Scientist: The target is a response regulator transcription factor from a Nitrososphaerota archaeon: MALDKPRVMIVLEDNDAITNLAGLLWLKSYEVYKASTAEECLSKISELGNRKIHVVIVSQQIALDGRAMLIVNLKRTNGETKILVVADEDTDKTKILDYGADEFTLKPISPENVADKLFMLLTREVVSDNR

The starting nanobody, numbered sequentially, is: QVQLQESGGGLVQTGGSLRLSCKASGRIPSNAQMAWSRQAPGKQREFVASILWSSGSTYYSGSVKGRFTVSRDNAKETVYLQMNDLKPEDSAVYYCAALILLESDERVDFPVYWGRGTQVTVSS

The two are predicted to dock like this:
């Protein structure tokens, strides 16, 4: 799978934010998917079947809604999928990670920072496996 | 098909300013993301700034934030990059790009149309 593009799902409320982030990630050779709700995200992931989404990038509001139902469902059904939360500046980051998120980045959204976090999440998995 | 032409490059001293223009040969689609990138010799092309054509929403790389301003004039089919407080590390060929959003049920694609580039050289 070294030749396949990493697949990312952007789950944000703001269409302009989605478009800005998607364009820059696409230029960095990511295969990009989008959703505007937790339900849409889960539905699209189910429809992809064996085409694993490697990272879900999700707003804190969507991620934590319904006692973090998106995070819980992703970890239960797609345990290898990493979850990057776009968090409010004043948030308790311990709480986000305790629900099962793998990483966070703070608002306002910085596509460069998101790209850095994505690279870390994807290479950290490889590096950690090597000890 | 969108053809892009950059202009406004040149030689400028450290601390100086330049304004780049990128004119499209036809109508820029309302769903386009317009971007500036740059490439210095021996380096990979890097993102500089972007603007959504319809909403005017902008984003800047960390290296230029606060010094560069991207803007557009929808009536003239033109995107601008105002570059202030220029530094030698800003020297590069600057490219304009149009990323045209294509949505399918499953994924998002952005066919990209690049301009030919304009050279910016910042002398010490």
């Amino acid at each position: 799978m070294a030749l396949d593009k990493p697949r990312v799902m952007i789950v944000l409320e703001d269409n302009d934010a989605i478009t800005n982030l998607a364009g820059l990630l696409w230029l960095k050779s990511y295969e990009v998917y989008k959703a505007s709700t937790a339900e849409e995200c889960l539905s699209k992931i189910s429809e992809l079947g064996n085409r694993k989404i490697h990272v879900v990038i999700v707003s804190q509001q969507i991620a934590l809604d319904g006692r973090a139902m998106l995070i819980v469902n992703l970890k239960r059904t797609n345990g290898e999928t990493k979850i990057l939360v776009v968090a409010d500046e004043d948030t308790d980051k311990t709480k986000i990670l305790d629900y099962g998120a793998d990483e966070f980045t703070l608002k306002p959204i910085s596509p460069e920072n998101v790209a850095d976090k994505l690279f870390m999440l994807l290479t950290r998995e490889v590096v950690s496996d090597n000890r | 098909q969108v053809q892009l032409q950059e202009s406004g490059g040149g030689l400028v001293q450290t601390g100086g300013s330049l304004r780049l223009s990128c004119k499209a040969s036809g109508r820029i689609p309302s769903n386009a993301q317009m971007a500036w990138s740059r490439q210095a010799p021996g380096k990979q092309r890097e993102f500089v700034a972007s603007i959504l054509w319809s909403s005017g929403s902008t984003y800047y790389s960390g290296s230029v934030k606060g010094r560069f301003t991207v803007s557009r004039d929808n009536a003239k089919e033109t995107v601008y990059l105002q570059m202030n407080d220029l530094k030698p590390e800003d020297s590069a060929v600057y490219y304009c790009a149009a990323l045209i959003l294509l949505e399918s049920d499953e994924r998002v694609d952005f066919p990209v149309y690049w301009g030919r580039g304009t050279q910016v050289t910042v002398s010490s």

All structures and binding effects here are computed, not measured.

The first change is S57D in CDR2, where serine rests against the target's D16 and hydrogen-bonds to its N20. Does it improve predicted affinity?

Colleague: No, predicted affinity is far poorer, and the mutant has no reliable docking position. The new carboxylate would sit beside the target's D16, so repulsion is likely. The starting sequence remains our template.

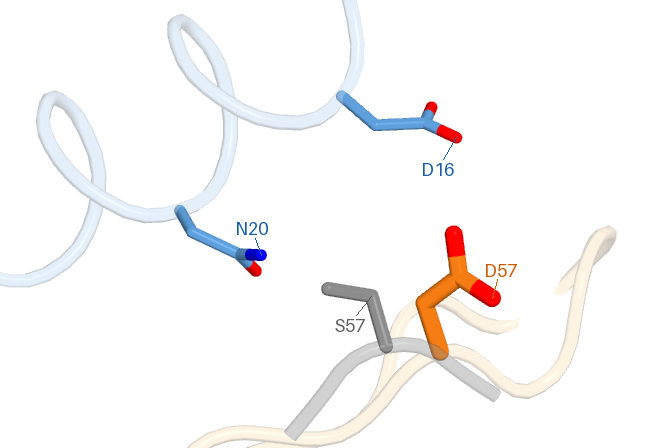
S57D near target D16 and N20, with the old side chain gray, the new one orange and target residues blue. These views use one predicted model apiece and draw its polar contacts as dashes; only those that persist from model to model count as bonds in the text.

Scientist: S54, also in CDR2, has no consistent contact with the target. Is S54A bad news for binding?

Colleague: No, the prediction is neutral. Alanine makes no lasting contact either, so the hydroxyl seems dispensable. We keep serine.

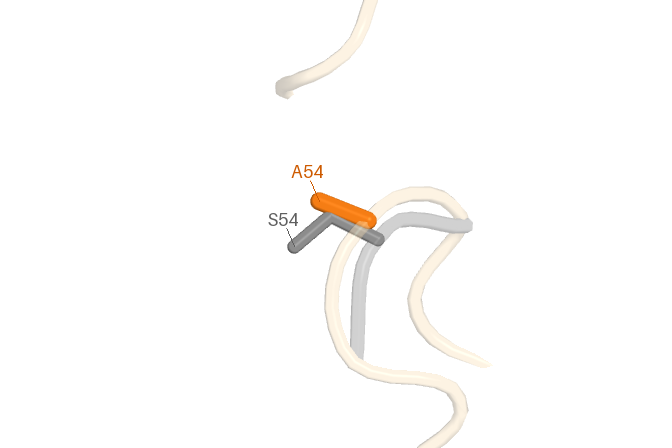
S54A, with no target residue near enough to draw.

Scientist: In CDR3, E106 only grazes the target's Y33. Could you tell me whether E106M improves affinity?

Colleague: Yes, predicted affinity improves, and this becomes the template. Methionine lies against the target's Y33, K44, E47 and L48. Binder V108 also settles against target V32 and binder D109 hydrogen-bonds to target W26, though binder V112 eases off W26. An uncharged side chain probably suits the ring and carbon chains here better than an acid close to E47.

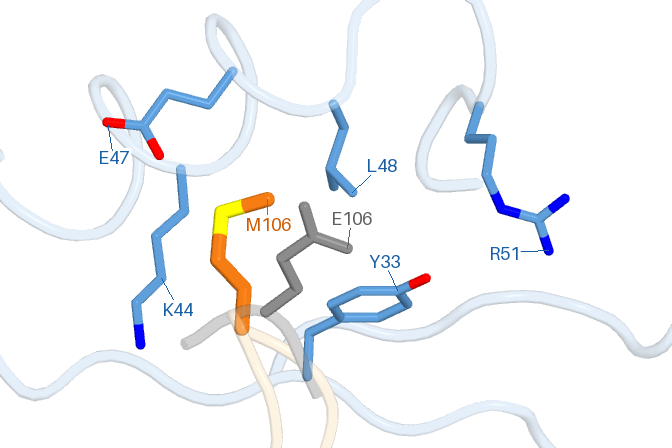
E106M with target Y33, K44, E47, L48 and R51.

Scientist: Next come L52I, S55M, D109I and F110L together. On the target, L52 touches D16, T19 and N20, while F110 covers T19, A22, G23 and W26. S55 hydrogen-bonds to D16, and D109 to W26. Is this mutant an improvement?

Colleague: No, it's a large predicted regression, with no dependable placement. Removing hydrogen-bonding groups while reshaping hydrophobic contacts may be too much, but no single change can be blamed.

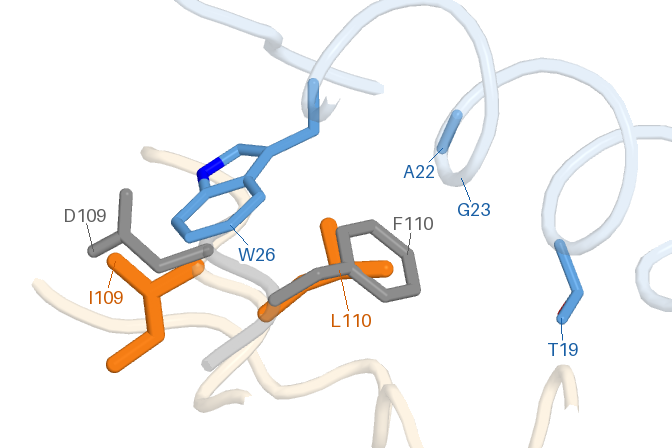
F110L and D109I with target T19, A22, G23 and W26.

Scientist: Take Q33I, L52S, R107F and D109I. Q33, in CDR1, brushes the target's T19, N20 and G23. R107 lies along its E31 and Y33, forming a salt bridge with E31, and L52 and D109 are as before. Does this beat the template's affinity?

Colleague: No, predicted affinity is much poorer, and the complex is again uncertain. Giving up the salt bridge, the leucine's bulk or the bond to W26 could each contribute.

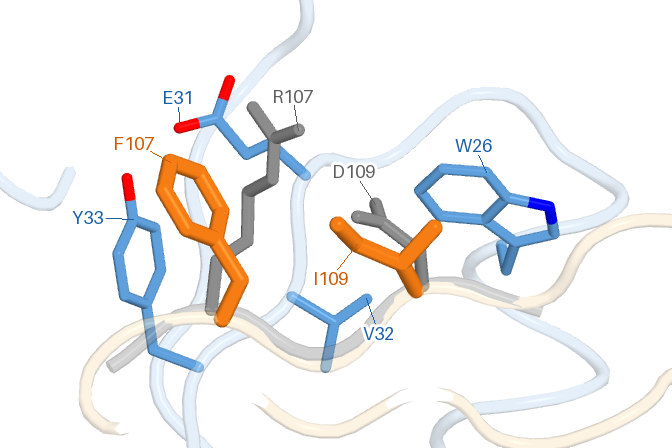
R107F and D109I with target W26, E31, V32 and Y33.

Scientist: Now L99R, M106G, V108Y and P111L, all in CDR3. L99 touches the target's G23 and L27, and M106 fills the patch by Y33. V108 pairs backbones with target V32 and touches K34, while binder P111 skims W26. Bad news?

Colleague: Yes, predicted binding suffers badly, with no convincing arrangement of the chains. Plausible causes include a charge on a hydrophobic surface, the missing methionine and crowding from tyrosine, but they can't be separated.

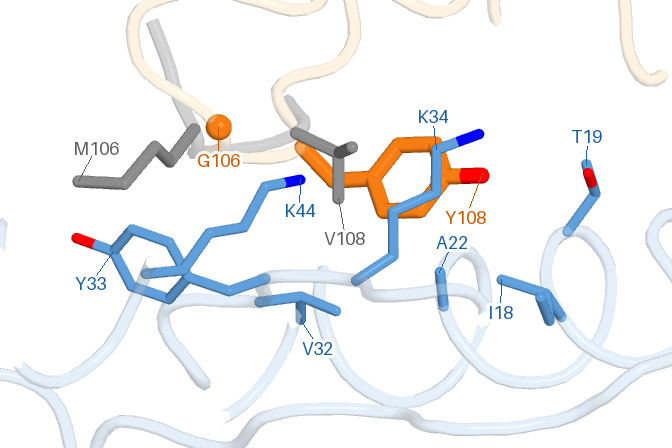
V108Y and M106G with target I18, T19, A22, V32, Y33, K34 and K44.

Scientist: S55 bonds to the target's D16, and F110 lies on the helix from T19 to W26. Would S55T with F110Y improve affinity?

Colleague: No, predicted affinity drops. Threonine keeps the bond and adds packing against D16. Tyrosine still covers A22, G23 and W26 and hydrogen-bonds to T19's backbone. These contacts don't explain the decline, and the template stays.

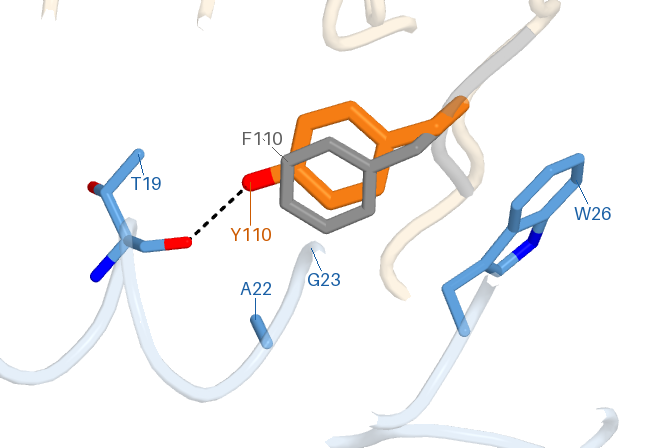
F110Y with target T19, A22, G23 and W26.

Scientist: S104 in CDR3 has no regular target partner. Is S104D an improvement?

Colleague: No, it's a predicted regression. Aspartate finds no partner either, and binder D109 loses its bond to target W26. Another acid in this already acidic loop may alter its shape.

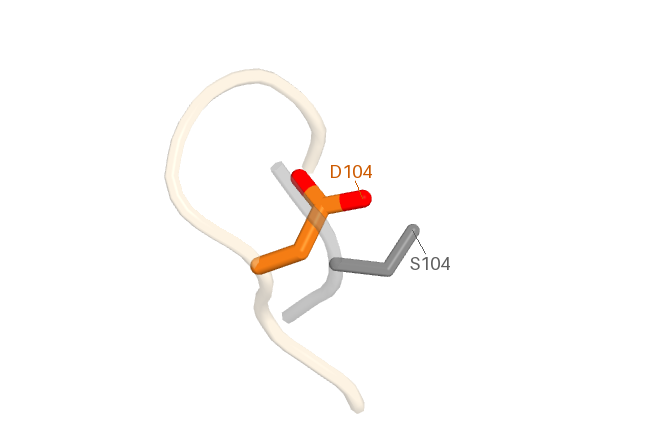
S104D, with no target residue within drawing range.

Scientist: Consider S57R with V112D. S57 rests on the target's D16, and V112 is at the fringe of its W26 and L27. Is affinity better than the template's?

Colleague: Yes, predicted affinity is better, and both changes carry forward. Arginine forms salt bridges with the target's D14 and D16, and D112 lies against its L27. Binder S50 and Y59 gain contact with target N20, and Q33 bonds to T19's backbone, while L52 withdraws from both. Charge pairing is a plausible reason, but neither change is isolated here.

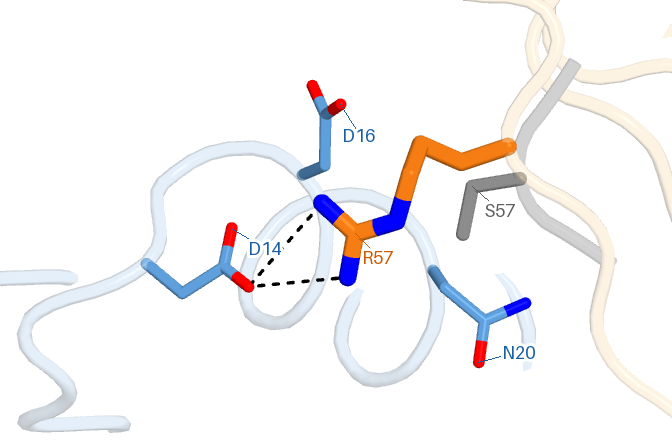
S57R with target D14, D16 and N20.

Scientist: M106 sits against the target's Y33, K44, E47 and L48, and D109 now leans on its W26. Is M106W with D109I bad news?

Colleague: Yes, predicted binding suffers greatly. Tryptophan keeps that patch except for L48, and isoleucine hardly reaches W26. Binder F110 loses T19 and its backbone bond to W26, and D112 leaves L27. Either change might have displaced the loop.

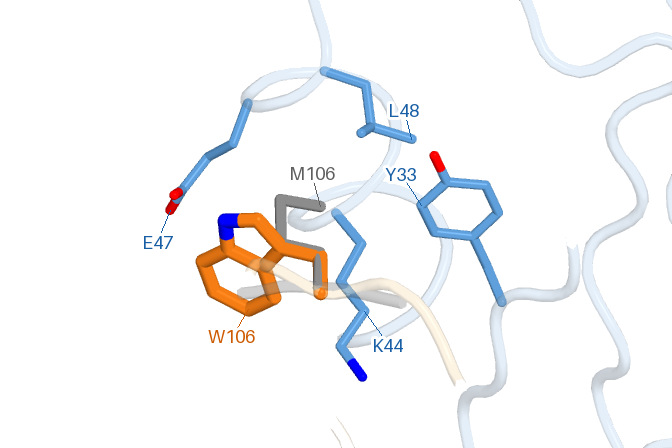
M106W with target Y33, K44, E47 and L48.

Scientist: In the template, F110 covers its helix patch and has that backbone bond, while binder P111 just brushes target W26. Can you say whether F110W with P111F improves affinity?

Colleague: No, predicted affinity falls. Tryptophan covers the same residues, but the backbone bond disappears, binder D109 leaves W26, and F111 finds no stable contact. A larger ring or the loss of proline's rigidity could be responsible.

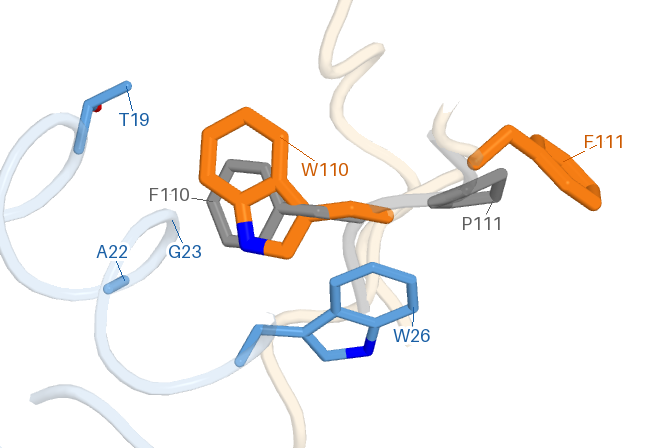
F110W and P111F with target T19, A22, G23 and W26.

Scientist: S104 still has no consistent contact. Does S104D represent an improvement on the current template?

Colleague: No, this time the predicted regression is large. Aspartate remains unpartnered, and binder D112 loses target L27. Direct contacts don't account for it, though D112 makes the loop more acidic now, which might heighten repulsion.

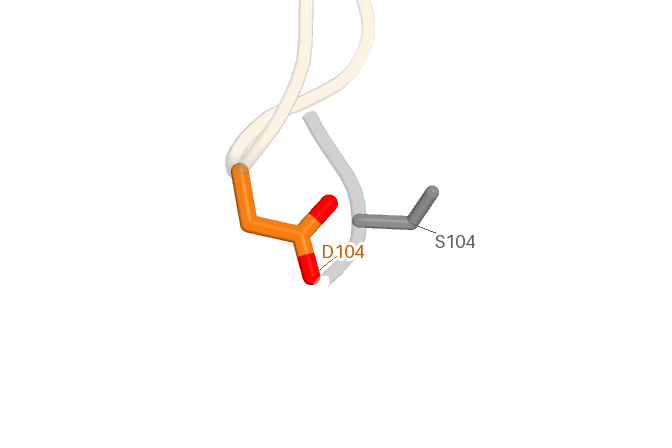
S104D with the old binder laid onto the new pose and no target residue close enough to draw.

Scientist: Q33 now hydrogen-bonds to the target's N20 and the backbone of T19, and E103 forms a salt bridge with its K34. Do Q33L and E103W give better affinity?

Colleague: No, predicted affinity is far poorer. Leucine still touches N20 and tryptophan lies against K34, but the hydrogen bonds and salt bridge are gone. Packing alone apparently can't replace them, though which loss matters more is unclear.

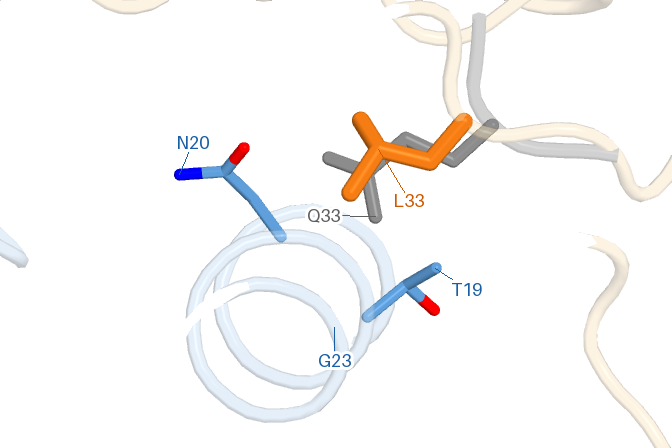
Q33L with target T19, N20 and G23.

Scientist: Then Y59L, I100V, M106Y and binder P111E. Y59 touches the target's N20 and bonds to D16's backbone, I100 has no steady partner, M106 occupies the Y33 patch, and P111 skims W26. Is that bad news?

Colleague: No, good news: predicted binding rises, and this is the new template. Y106 lies against the target's Y33, K44 and E47, hydrogen-bonds to E47 and pairs backbones with K34. L59 touches target N20 and P111, and framework F47 reaches that proline too. V100 and E111 make no lasting contact, and R57 loses its salt bridge to D16. Tyrosine's mix of packing and hydrogen bonding may help, but the credit belongs to the set.

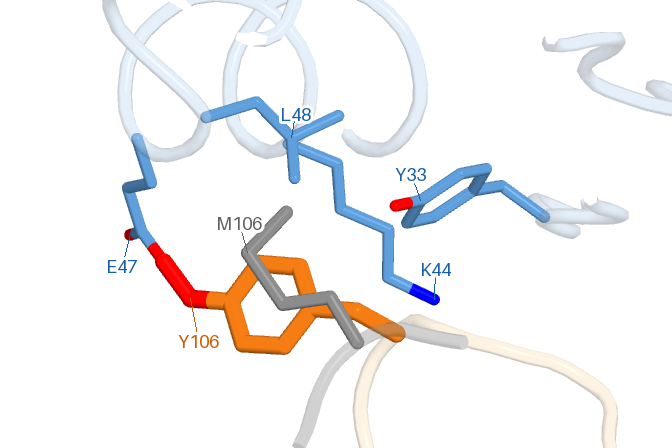
M106Y with target Y33, K44, E47 and L48.

Scientist: R57 still pairs with the target's D14 and rests on D16. Would reverting it, R57S, improve affinity?

Colleague: No, predicted affinity is steady, so arginine stays. Serine touches D16 and hydrogen-bonds to N20, perhaps offsetting the lost salt bridge. A positive charge appears optional here.

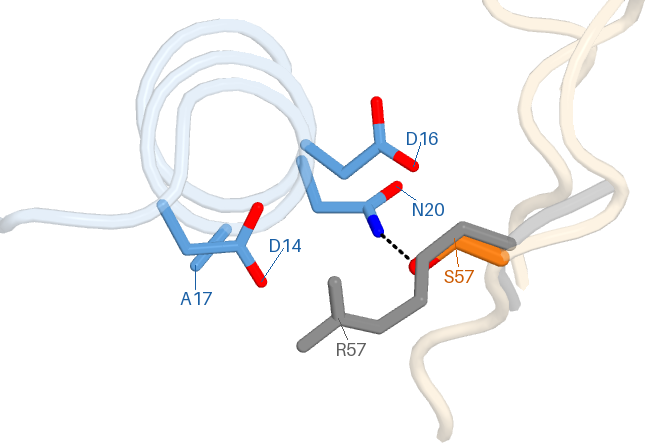
R57S with target D14, D16, A17 and N20.

Scientist: L99 lies against the target's G23 and L27. Is L99V an improvement?

Colleague: No, it's a large predicted regression. Valine keeps L27 but misses G23, and binder V108 loses contact with target A22. Glycine leaves a hollow on the helix that probably takes leucine's length to fill.

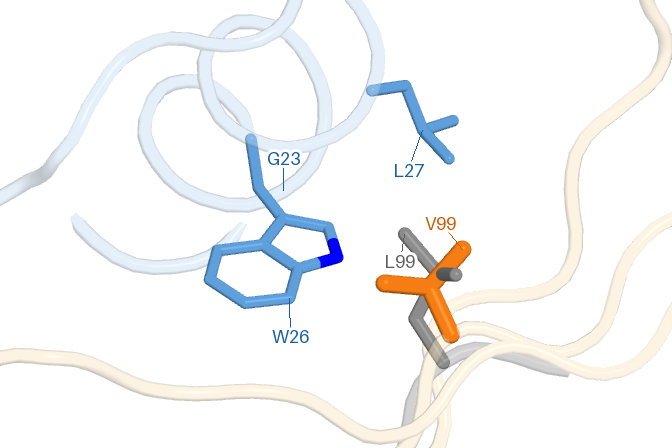
L99V with target G23, W26 and L27.

Scientist: D105's backbone bonds to the target's K44, and F110 covers its A22, G23 and W26. Does D105W with F110M give better affinity?

Colleague: No, predicted affinity is poorer. Tryptophan keeps the bond and adds contact with target E47, and methionine touches the same residues as phenylalanine. A flexible chain may fit less snugly than the ring, but the contacts don't settle the cause.

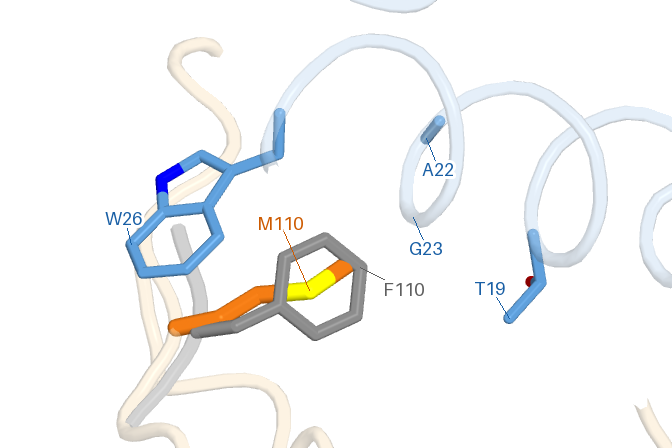
F110M with target T19, A22, G23 and W26.

Scientist: With F110 on that same patch, is F110Q alone bad news?

Colleague: Yes, predicted binding suffers severely. Glutamine retains only W26, and binder S50 loses its bond to target N20. A polar amide seems a poor cover for the nonpolar surface at A22 and G23.

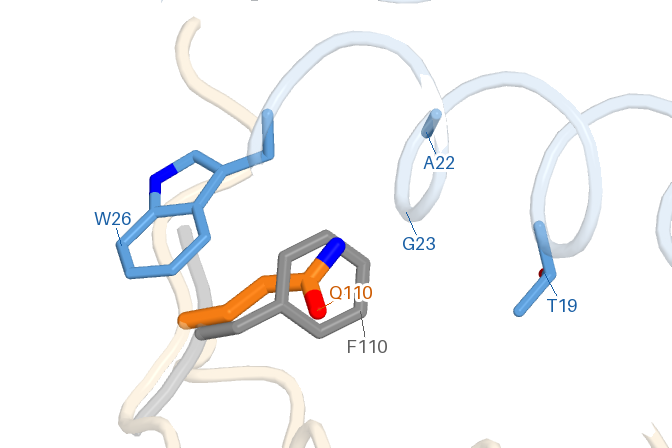
F110Q with target T19, A22, G23 and W26.

Scientist: Which design comes out best, and what does this target want?

Colleague: The template carrying S57R, Y59L, I100V, E106Y, P111E and V112D is predicted to bind far better than the start, with a confidently modelled interface: QVQLQESGGGLVQTGGSLRLSCKASGRIPSNAQMAWSRQAPGKQREFVASILWSSGRTLYSGSVKGRFTVSRDNAKETVYLQMNDLKPEDSAVYYCAALVLLESDYRVDFEDYWGRGTQVTVSS

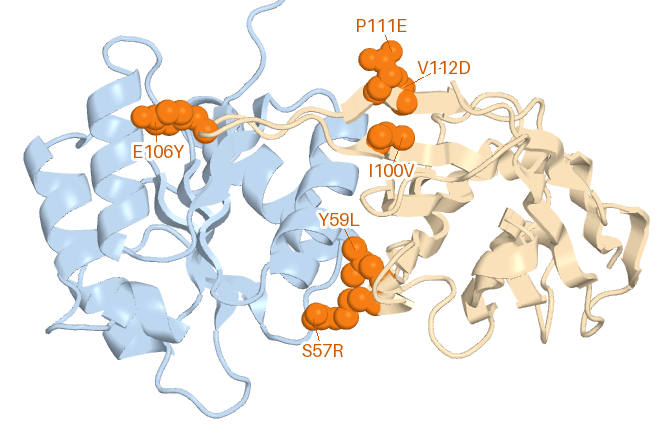
The final complex, with the target pale blue, the binder pale orange and side chains that differ from the start as orange spheres.

Colleague: The predictions favor hydrophobic cover on the target's helix around A22, G23, W26 and L27, with leucine at binder position 99 and phenylalanine at 110. Shortening the first or making the second polar is costly. Every other replacement at 110 also fared worse, though always alongside other changes.

Beside the target's Y33, K44 and E47, they favor methionine or tyrosine at binder 106. Binder V108 and Y106 hold the neighboring strand through backbone bonds to V32 and K34.

Near the target's D14, D16 and N20, the modelled interface uses hydrogen bonds from binder Q33, S50 and S55, packing from L52 and L59, and either arginine or serine at 57. The predictions argue against aspartate at binder 57 or 104, and against trading the polar pair Q33 and E103 for hydrophobic side chains.